Student: The target is a leucine-rich repeat domain-containing protein from Paenibacillus, possibly just one domain: MNKNDDESLTKEDLESLTDVFLSGKGIKSLQGLEYAVNVTTLDLSRNPINDLSPLAGLIKLRRLEAADNNIKDLAPVSKTTGLG

The starting binder is this antibody Fv: VH: EVQLVESGGGLVQPGGSLRLSCAASGFPFVAIPIHWVRQAPGKGLEWVAYILALFSLTSYADSVKGRFTISADTSKNTAYLQMNSLRAEDTAVYYCARDNTENPRELNHYFPYWGQGTLVTVSS VL: DIQMTQSPSSLSASVGDRVTITCRASQSIGNNLAWYQQKPGKAPKLLIYSASSLQSGVPSRFSGSRSGTDFTLTISSLQPEDFATYYCQQYTSPSPLTFGQGTKVEIK

Predicted complex (target, then binder):
Amino acid sequence: MNKNDDESLTKEDLESLTDVFLSGKGIKSLQGLEYAVNVTTLDLSRNPINDLSPLAGLIKLRRLEAADNNIKDLAPVSKTTGLG
Amino acid sequence: EVQLVESGGGLVQPGGSLRLSCAASGFPFVAIPIHWVRQAPGKGLEWVAYILALFSLTSYADSVKGRFTISADTSKNTAYLQMNSLRAEDTAVYYCARDNTENPRELNHYFPYWGQGTLVTVSS
Amino acid sequence: DIQMTQSPSSLSASVGDRVTITCRASQSIGNNLAWYQQKPGKAPKLLIYSASSLQSGVPSRFSGSRSGTDFTLTISSLQPEDFATYYCQQYTSPSPLTFGQGTKVEIK
């Protein structure tokens, strides 16, 4: 079982991401994504996500697809312009 | 260019262990799922496991749950399959394959990219 | 788990023949189906995704279609390089990914 391999992720790995397409991947938690500060497009549709707080500081995020999740609170992304 | 190169296959006794490697290049490794798919001699394809390193997300086929562990080292762009408690029915060519996550809004658990495979033989 | 039942298990055909291979899903999977070609000693090669979308670089003689839970791969005019084994694969999340058992296309 490999529950903590993301401890080896570097800031540089995450900072290289701009377009991330992860629809229907079984994602439950966005922990760690707060370091992807250069992401402009993010598709997280069709996942069992309920907490968008890791996205709150992603000021370059222009398009977010989050349909078909379990989200109750959109406040973390209230300033993101391309919500879907 | 996308490349996936498996290594670490070989002959192992039942109950033994082996670790396979999948060296990846040409894509943002941390953000794209990597899968293991196996094929027993003369048989069809069987999905085994996947990892999405970005979220430490893993999933396993029931036939390997509790015995196999998938992991990643993003500094080496390499995924691993640790195989423990090996059985004769684990004998197969093991492929790593890249999920297609490039098209927005599509379900993308199909595999445009595969490695060459590495043979694992579990035999007394 | 979603089972994919592929038929026939093998067939013999001549160059120039129209070949059809079918897969049936045990439940609705929408268009979440891919087709692969595999030659001996080689990794599978993606031909079709989303039931009917042709992968880049794949010859136009290959096509896919869907009717309900029945999926068909068609080769309109079989070529010598098309003798291989073909697999379907469903990818309906979050269930395990499953493949059909394969169809071997042999020279007559």

Where is the site?

Tutor: It spans target strands around F21, D43 and R63, loops around L9, K25 and R46, and helical D13, L14 and L33. Every structure and outcome here is computed, not measured. Binder residues are marked heavy or light, unmarked ones are the target's, and each chain is numbered sequentially.

Student: The start has no reliable pose, so its contacts are unknown. Is predicted binding tighter or looser after heavy D99E and heavy R105G?

Tutor: Tighter, making this the running best. Heavy E99 forms a salt bridge with K25, and the heavy G105 backbone hydrogen-bonds to D43 and R46. Longer reach and a closer backbone approach may help, but neither replacement is isolated.

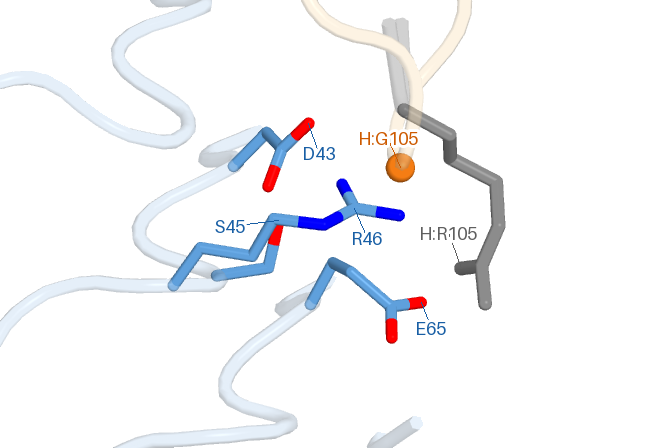
Heavy R105G, with the old residue gray, the new orange, and target D43, S45, R46 and E65 blue. These views use one predicted model apiece and draw its polar contacts as dashes; a bond that most other predictions lack is treated as absent in the text.

Student: Heavy H109 hydrogen-bonds to the G24 backbone and to K25, which it also lies against. Does heavy H109V bring stronger predicted binding?

Tutor: No; it roughly matches the running best, which stays. Valine only grazes K25, and heavy N108 and light P94 lose their K25 contacts. New framework hydrogen bonds to S8 and L9 may compensate.

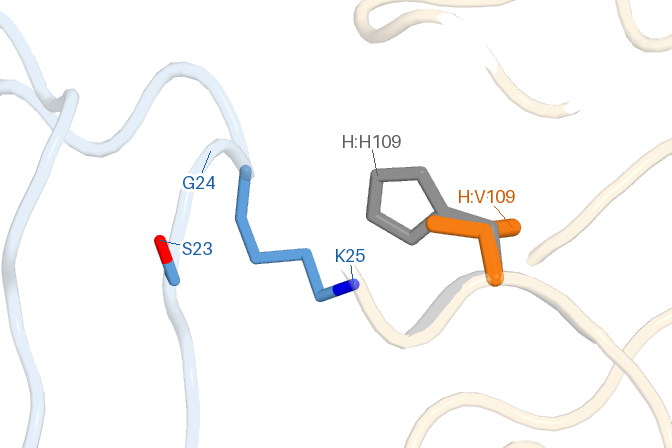
Heavy H109V beside target S23, G24 and K25.

Student: Heavy S56 just brushes K3. Will heavy S56R let the binder engage more strongly?

Tutor: No, about as strongly in the prediction, so serine stays. Arginine hydrogen-bonds to the E7 backbone, perhaps gaining too little to repay immobilizing a flexible side chain.

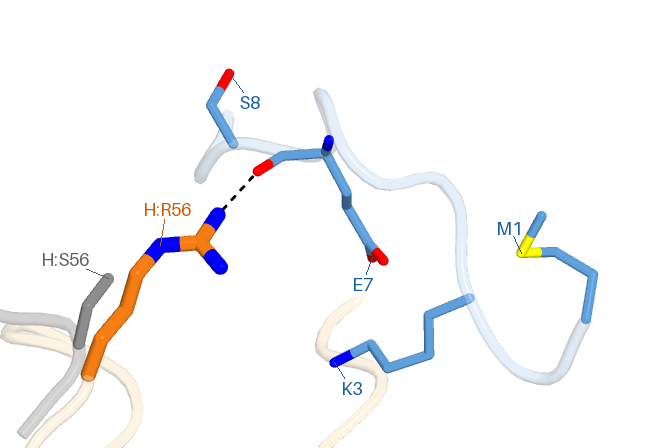
Heavy S56R with target K3, E7 and S8.

Student: Heavy L57 rests against I27. Tighter or looser after heavy L57E?

Tutor: Far looser, by prediction, and it is dropped. No reliable pose remains, plausibly because a charge suits the nonpolar I27 poorly.

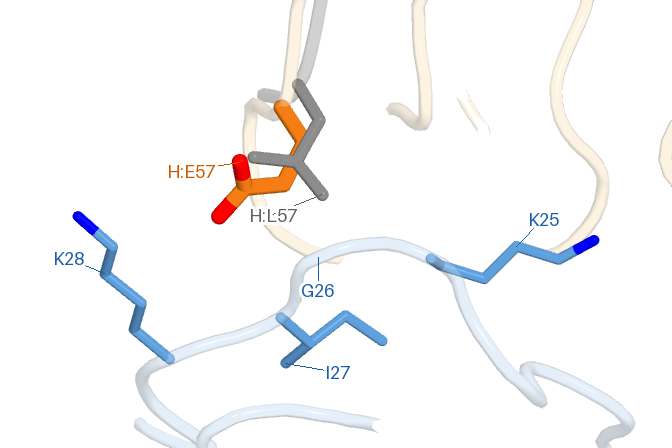
Heavy L57E with target K25, G26, I27 and K28.

Student: Back to heavy H109, which bonds to G24 and K25. Does heavy H109S bring stronger binding?

Tutor: Yes, stronger binding is predicted, and serine is carried forward. It keeps a hydrogen bond to K25, while heavy P33 gains packing with L22, heavy L107 with S23, and heavy T74 bonds to the L9 backbone. A small polar residue may let its neighbours settle while holding K25, as valine cannot.

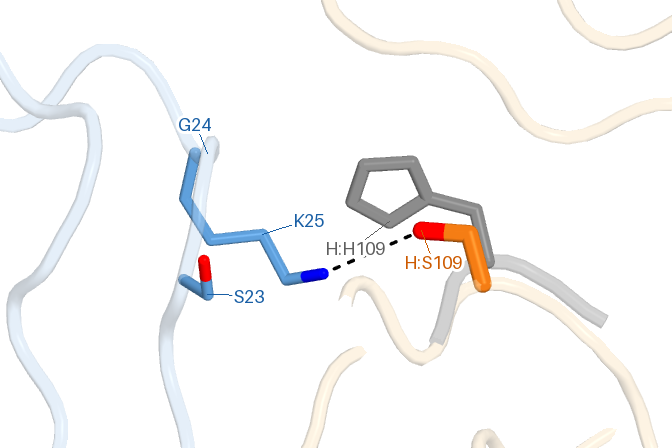
Heavy H109S beside target S23, G24 and K25.

Student: Heavy L54 contacts L14, and the heavy G105 backbone bonds to D43 and R46. Will heavy L54K with heavy G105S engage the target more strongly?

Tutor: No, far less strongly in the prediction, so neither is kept. The pose becomes uncertain. Lysine may bring charge into a greasy patch, or serine may crowd the loop.

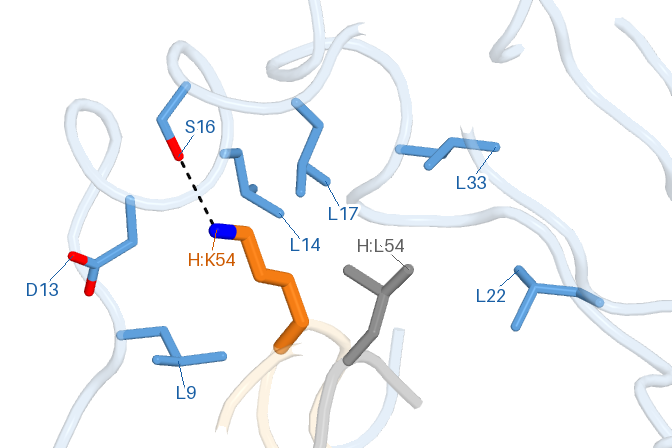
Heavy L54K among target L9, L14, L17 and L33.

Student: Heavy A53 skims D6 and L9, and heavy P104 sits against F21 and R63. Tighter or looser after heavy A53I and heavy P104Y?

Tutor: Tighter, as modelled, and both enter the running best. Isoleucine packs against L9. Tyrosine covers F21, T41, D43, R63 and E65 and hydrogen-bonds to the L64 and E65 backbones. Both probably bury more surface, though the credit cannot be divided.

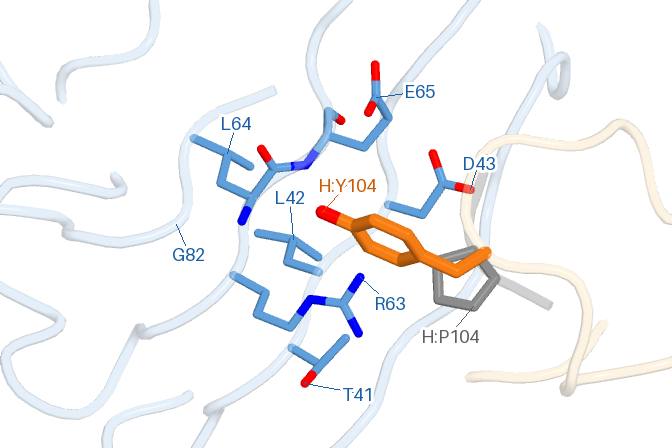
Heavy P104Y with target T41, D43, R63, L64 and E65.

Student: Heavy L57 leans on I27, while heavy N108 hydrogen-bonds to K25 and the F21 backbone. Do heavy L57F and heavy N108M strengthen binding?

Tutor: No, predicted binding weakens greatly, and both are discarded. Phenylalanine loses I27 and merely grazes K25. Methionine lies against F21 without asparagine's hydrogen bonds. Either loss could be responsible.

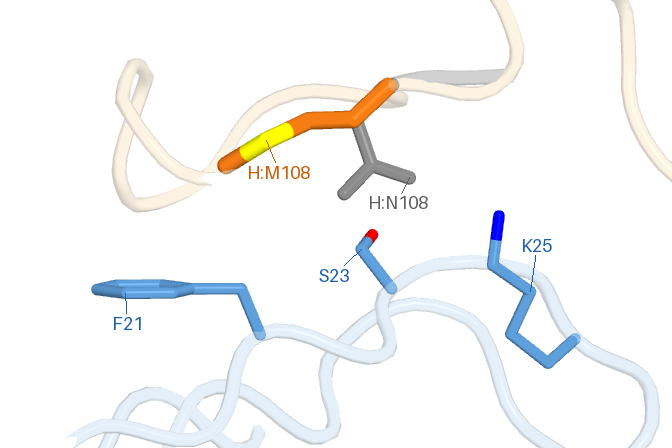
Heavy N108M near target F21, S23 and K25.

Student: Heavy V30 contacts L9 and D13, and heavy T101 contacts F21. Will heavy V30T with heavy T101N engage more strongly?

Tutor: No, less strongly by prediction, so the running best stands. Both positions keep their partners, but heavy N108 loses its bonds to F21 and K25, suggesting an indirect cost through loop shape.

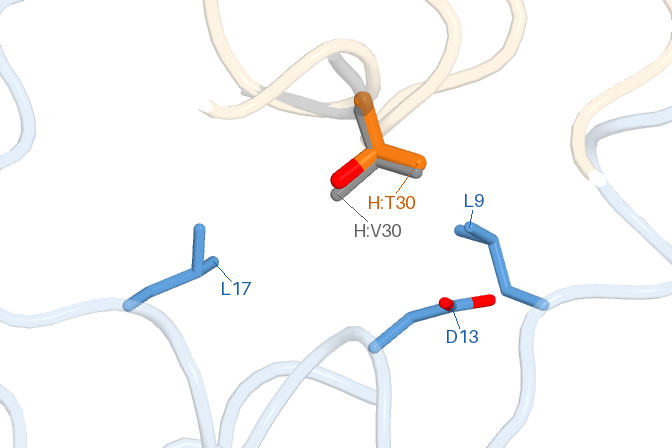
Heavy V30T with target L9, D13 and L17.

Student: Tighter or looser after heavy N108W alone, replacing the asparagine that bonds to F21 and K25?

Tutor: Far looser, as computed, so asparagine stays. Tryptophan finds no stable contact, heavy T101 leaves F21, and heavy Y104 loses its L64 bond. The position seems to need a compact hydrogen-bonding group.

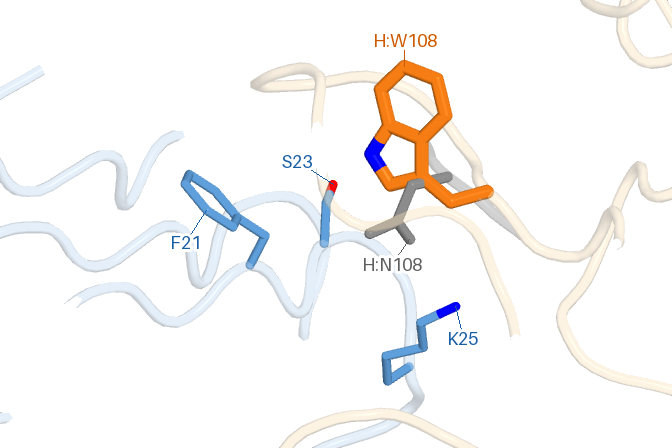
Heavy N108W near target F21, S23 and K25.

Student: Heavy L107 lies against S23 and R46. Does heavy L107V bring stronger binding than the running best?

Tutor: No, modelled binding weakens, and leucine stays. The shorter valine hardly reaches either partner, and heavy N108 loses its hydrogen bonds. Branching next to the backbone may distort the loop.

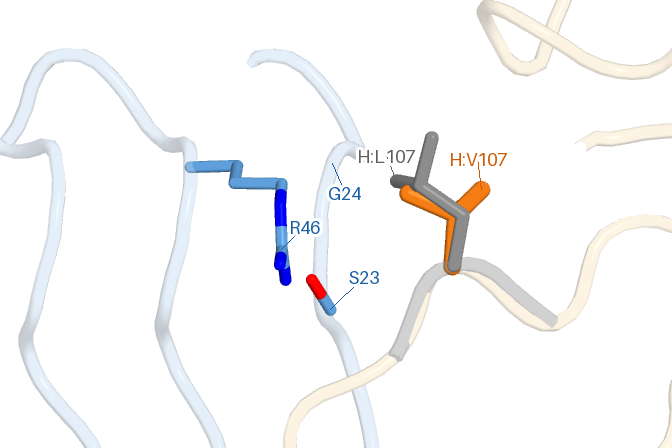
Heavy L107V with target S23, G24 and R46.

Student: Heavy L52 packs against L22, and heavy S109 bonds to K25. Will heavy L52T with heavy S109E engage more strongly?

Tutor: No, far less strongly in the prediction, and neither is kept. Threonine still meets L22, and glutamate forms a salt bridge with K25. However, heavy A31 loses L17, heavy I53 loses L9, and heavy N108 loses its F21 bond. With heavy E99 already pairing with K25, another acid may add too little to offset that disruption.

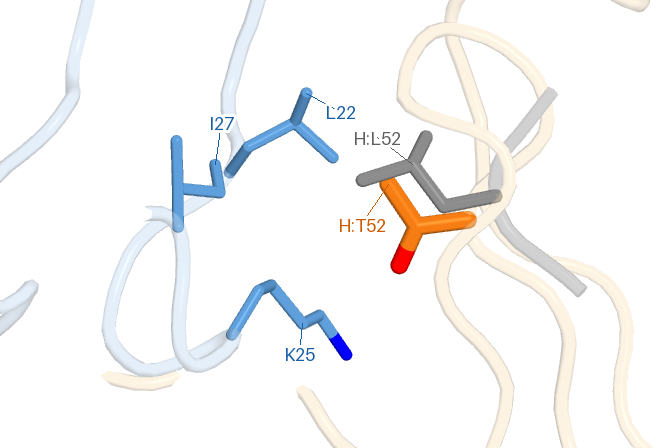
Heavy L52T beside target L22, K25 and I27.

Student: Heavy Y104 spans the strands from F21 to E65, and heavy N108 bonds to F21 and K25. Tighter or looser after heavy Y104G and heavy N108K?

Tutor: Far looser, by prediction, so the mutant is set aside. Glycine scarcely reaches F21, and lysine rests on F21 without the hydrogen bonds. Losing the asparagine might suffice, though lost packing could contribute.

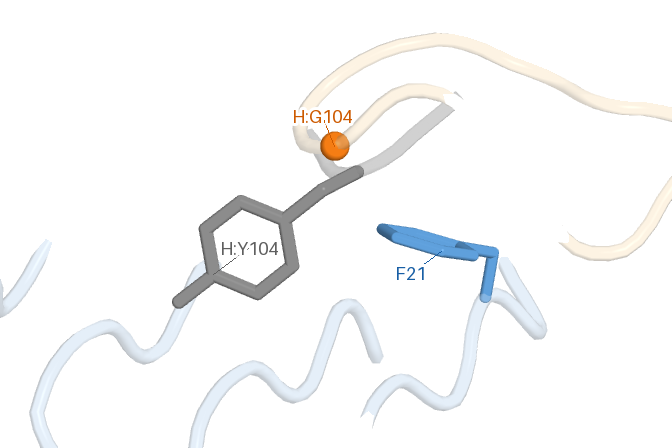
Heavy Y104G near target F21, with the old binder laid onto the new pose.

Student: Heavy Y104 covers those strands, and heavy L107 contacts S23 and R46. Do heavy Y104N and heavy L107N bring stronger binding?

Tutor: No, predicted binding weakens, and both are dropped. Heavy N104 only skims F21 and D43, heavy N107 only skims S23 and K25, and heavy T101 loses F21. These small polar residues probably pack too sparsely.

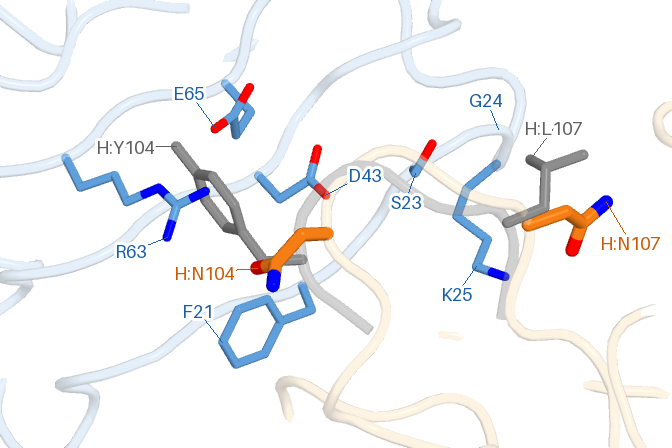
Heavy Y104N and heavy L107N with target F21, S23, K25 and D43.

Student: Heavy N103 brushes D43, next to the broad strand contact of heavy Y104. Will heavy N103Y with heavy Y104P engage more strongly?

Tutor: No, about as strongly, as modelled, so nothing changes. Proline packs against F21, T41 and R63, while the new tyrosine grazes F21 and D43. The extra contacts of heavy Y104 appear dispensable, hinting that heavy A53I mattered in the earlier gain.

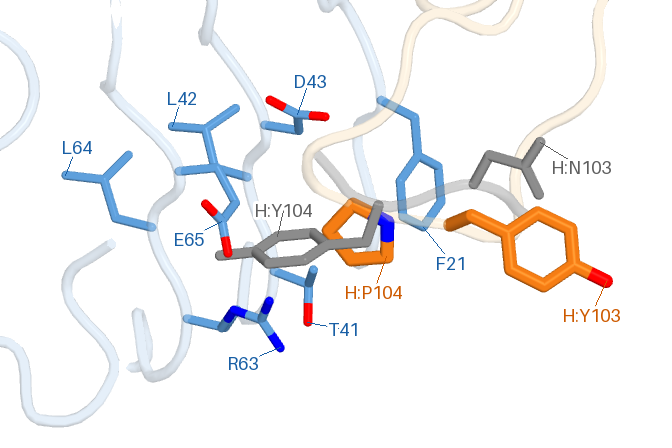
Heavy Y104P and heavy N103Y with target F21, T41, D43 and R63.

Student: Heavy L54 now nestles against L17 and L33. Tighter or looser after heavy L54R?

Tutor: Far looser in the prediction, so leucine stays. Arginine shifts to L14 and G32 and bonds to the Q31 backbone, while heavy V30 and heavy I53 lose L9. As the lysine mutant also suggests, this leucine patch seems to tolerate positive charge poorly.

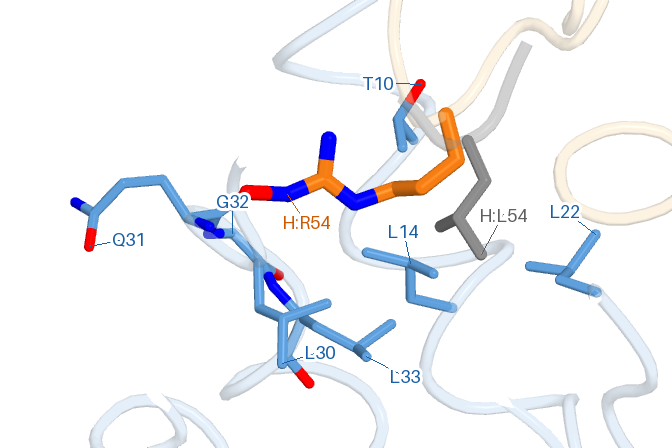
Heavy L54R among target L14, Q31, G32 and L33.

Student: The partners of heavy Y104 include F21, R63 and E65. Does heavy Y104R bring stronger binding?

Tutor: No; predicted binding roughly matches the running best, which is retained. Arginine gives up tyrosine's contacts and sits near the like-charged R63. The contacts do not explain why that costs so little.

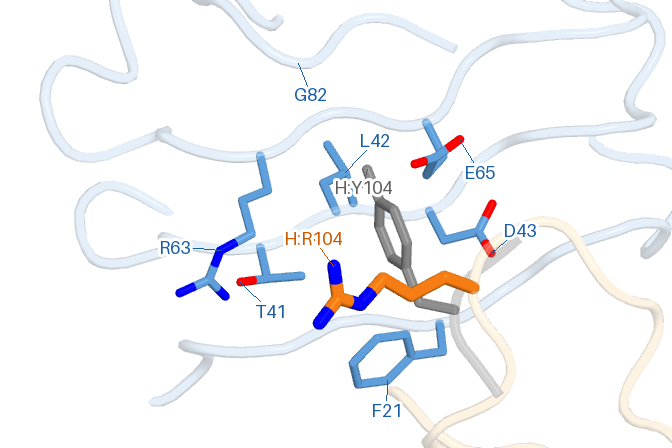
Heavy Y104R with target F21, D43, R63 and E65.

Student: Which design is best overall?

Tutor: The one carrying heavy A53I, heavy D99E, heavy P104Y, heavy R105G and heavy H109S. It is predicted to bind far better than the start, with moderate confidence in the interface: VH: EVQLVESGGGLVQPGGSLRLSCAASGFPFVAIPIHWVRQAPGKGLEWVAYILILFSLTSYADSVKGRFTISADTSKNTAYLQMNSLRAEDTAVYYCARENTENYGELNSYFPYWGQGTLVTVSS VL: DIQMTQSPSSLSASVGDRVTITCRASQSIGNNLAWYQQKPGKAPKLLIYSASSLQSGVPSRFSGSRSGTDFTLTISSLQPEDFATYYCQQYTSPSPLTFGQGTKVEIK

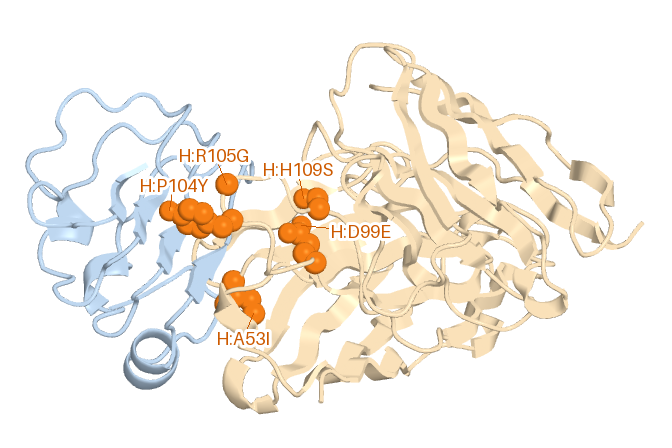
The final complex, with the target pale blue, the binder pale orange and side chains that differ from the start as orange spheres.

Student: What does this target want from a binder?

Tutor: The predictions favor an interface carried mostly by the heavy chain. Nonpolar heavy L52, heavy I53, heavy L54, heavy F55 and heavy L57 cover L9, L17, L22, I27, L30 and L33. Around K25, they favor an acid at heavy 99, serine at heavy 109 and especially asparagine at heavy 108, which also holds the F21 backbone. Glycine at heavy 105 and leucine at heavy 107 suit the surface near R46, while heavy 104 is more permissive than its contacts suggest.

They argue against positive charge at heavy 54, an acid at heavy 57, shorter side chains at heavy 107 and bulk at heavy 108. They also caution against buying a new salt bridge or hydrogen bond at the cost of the surrounding packing.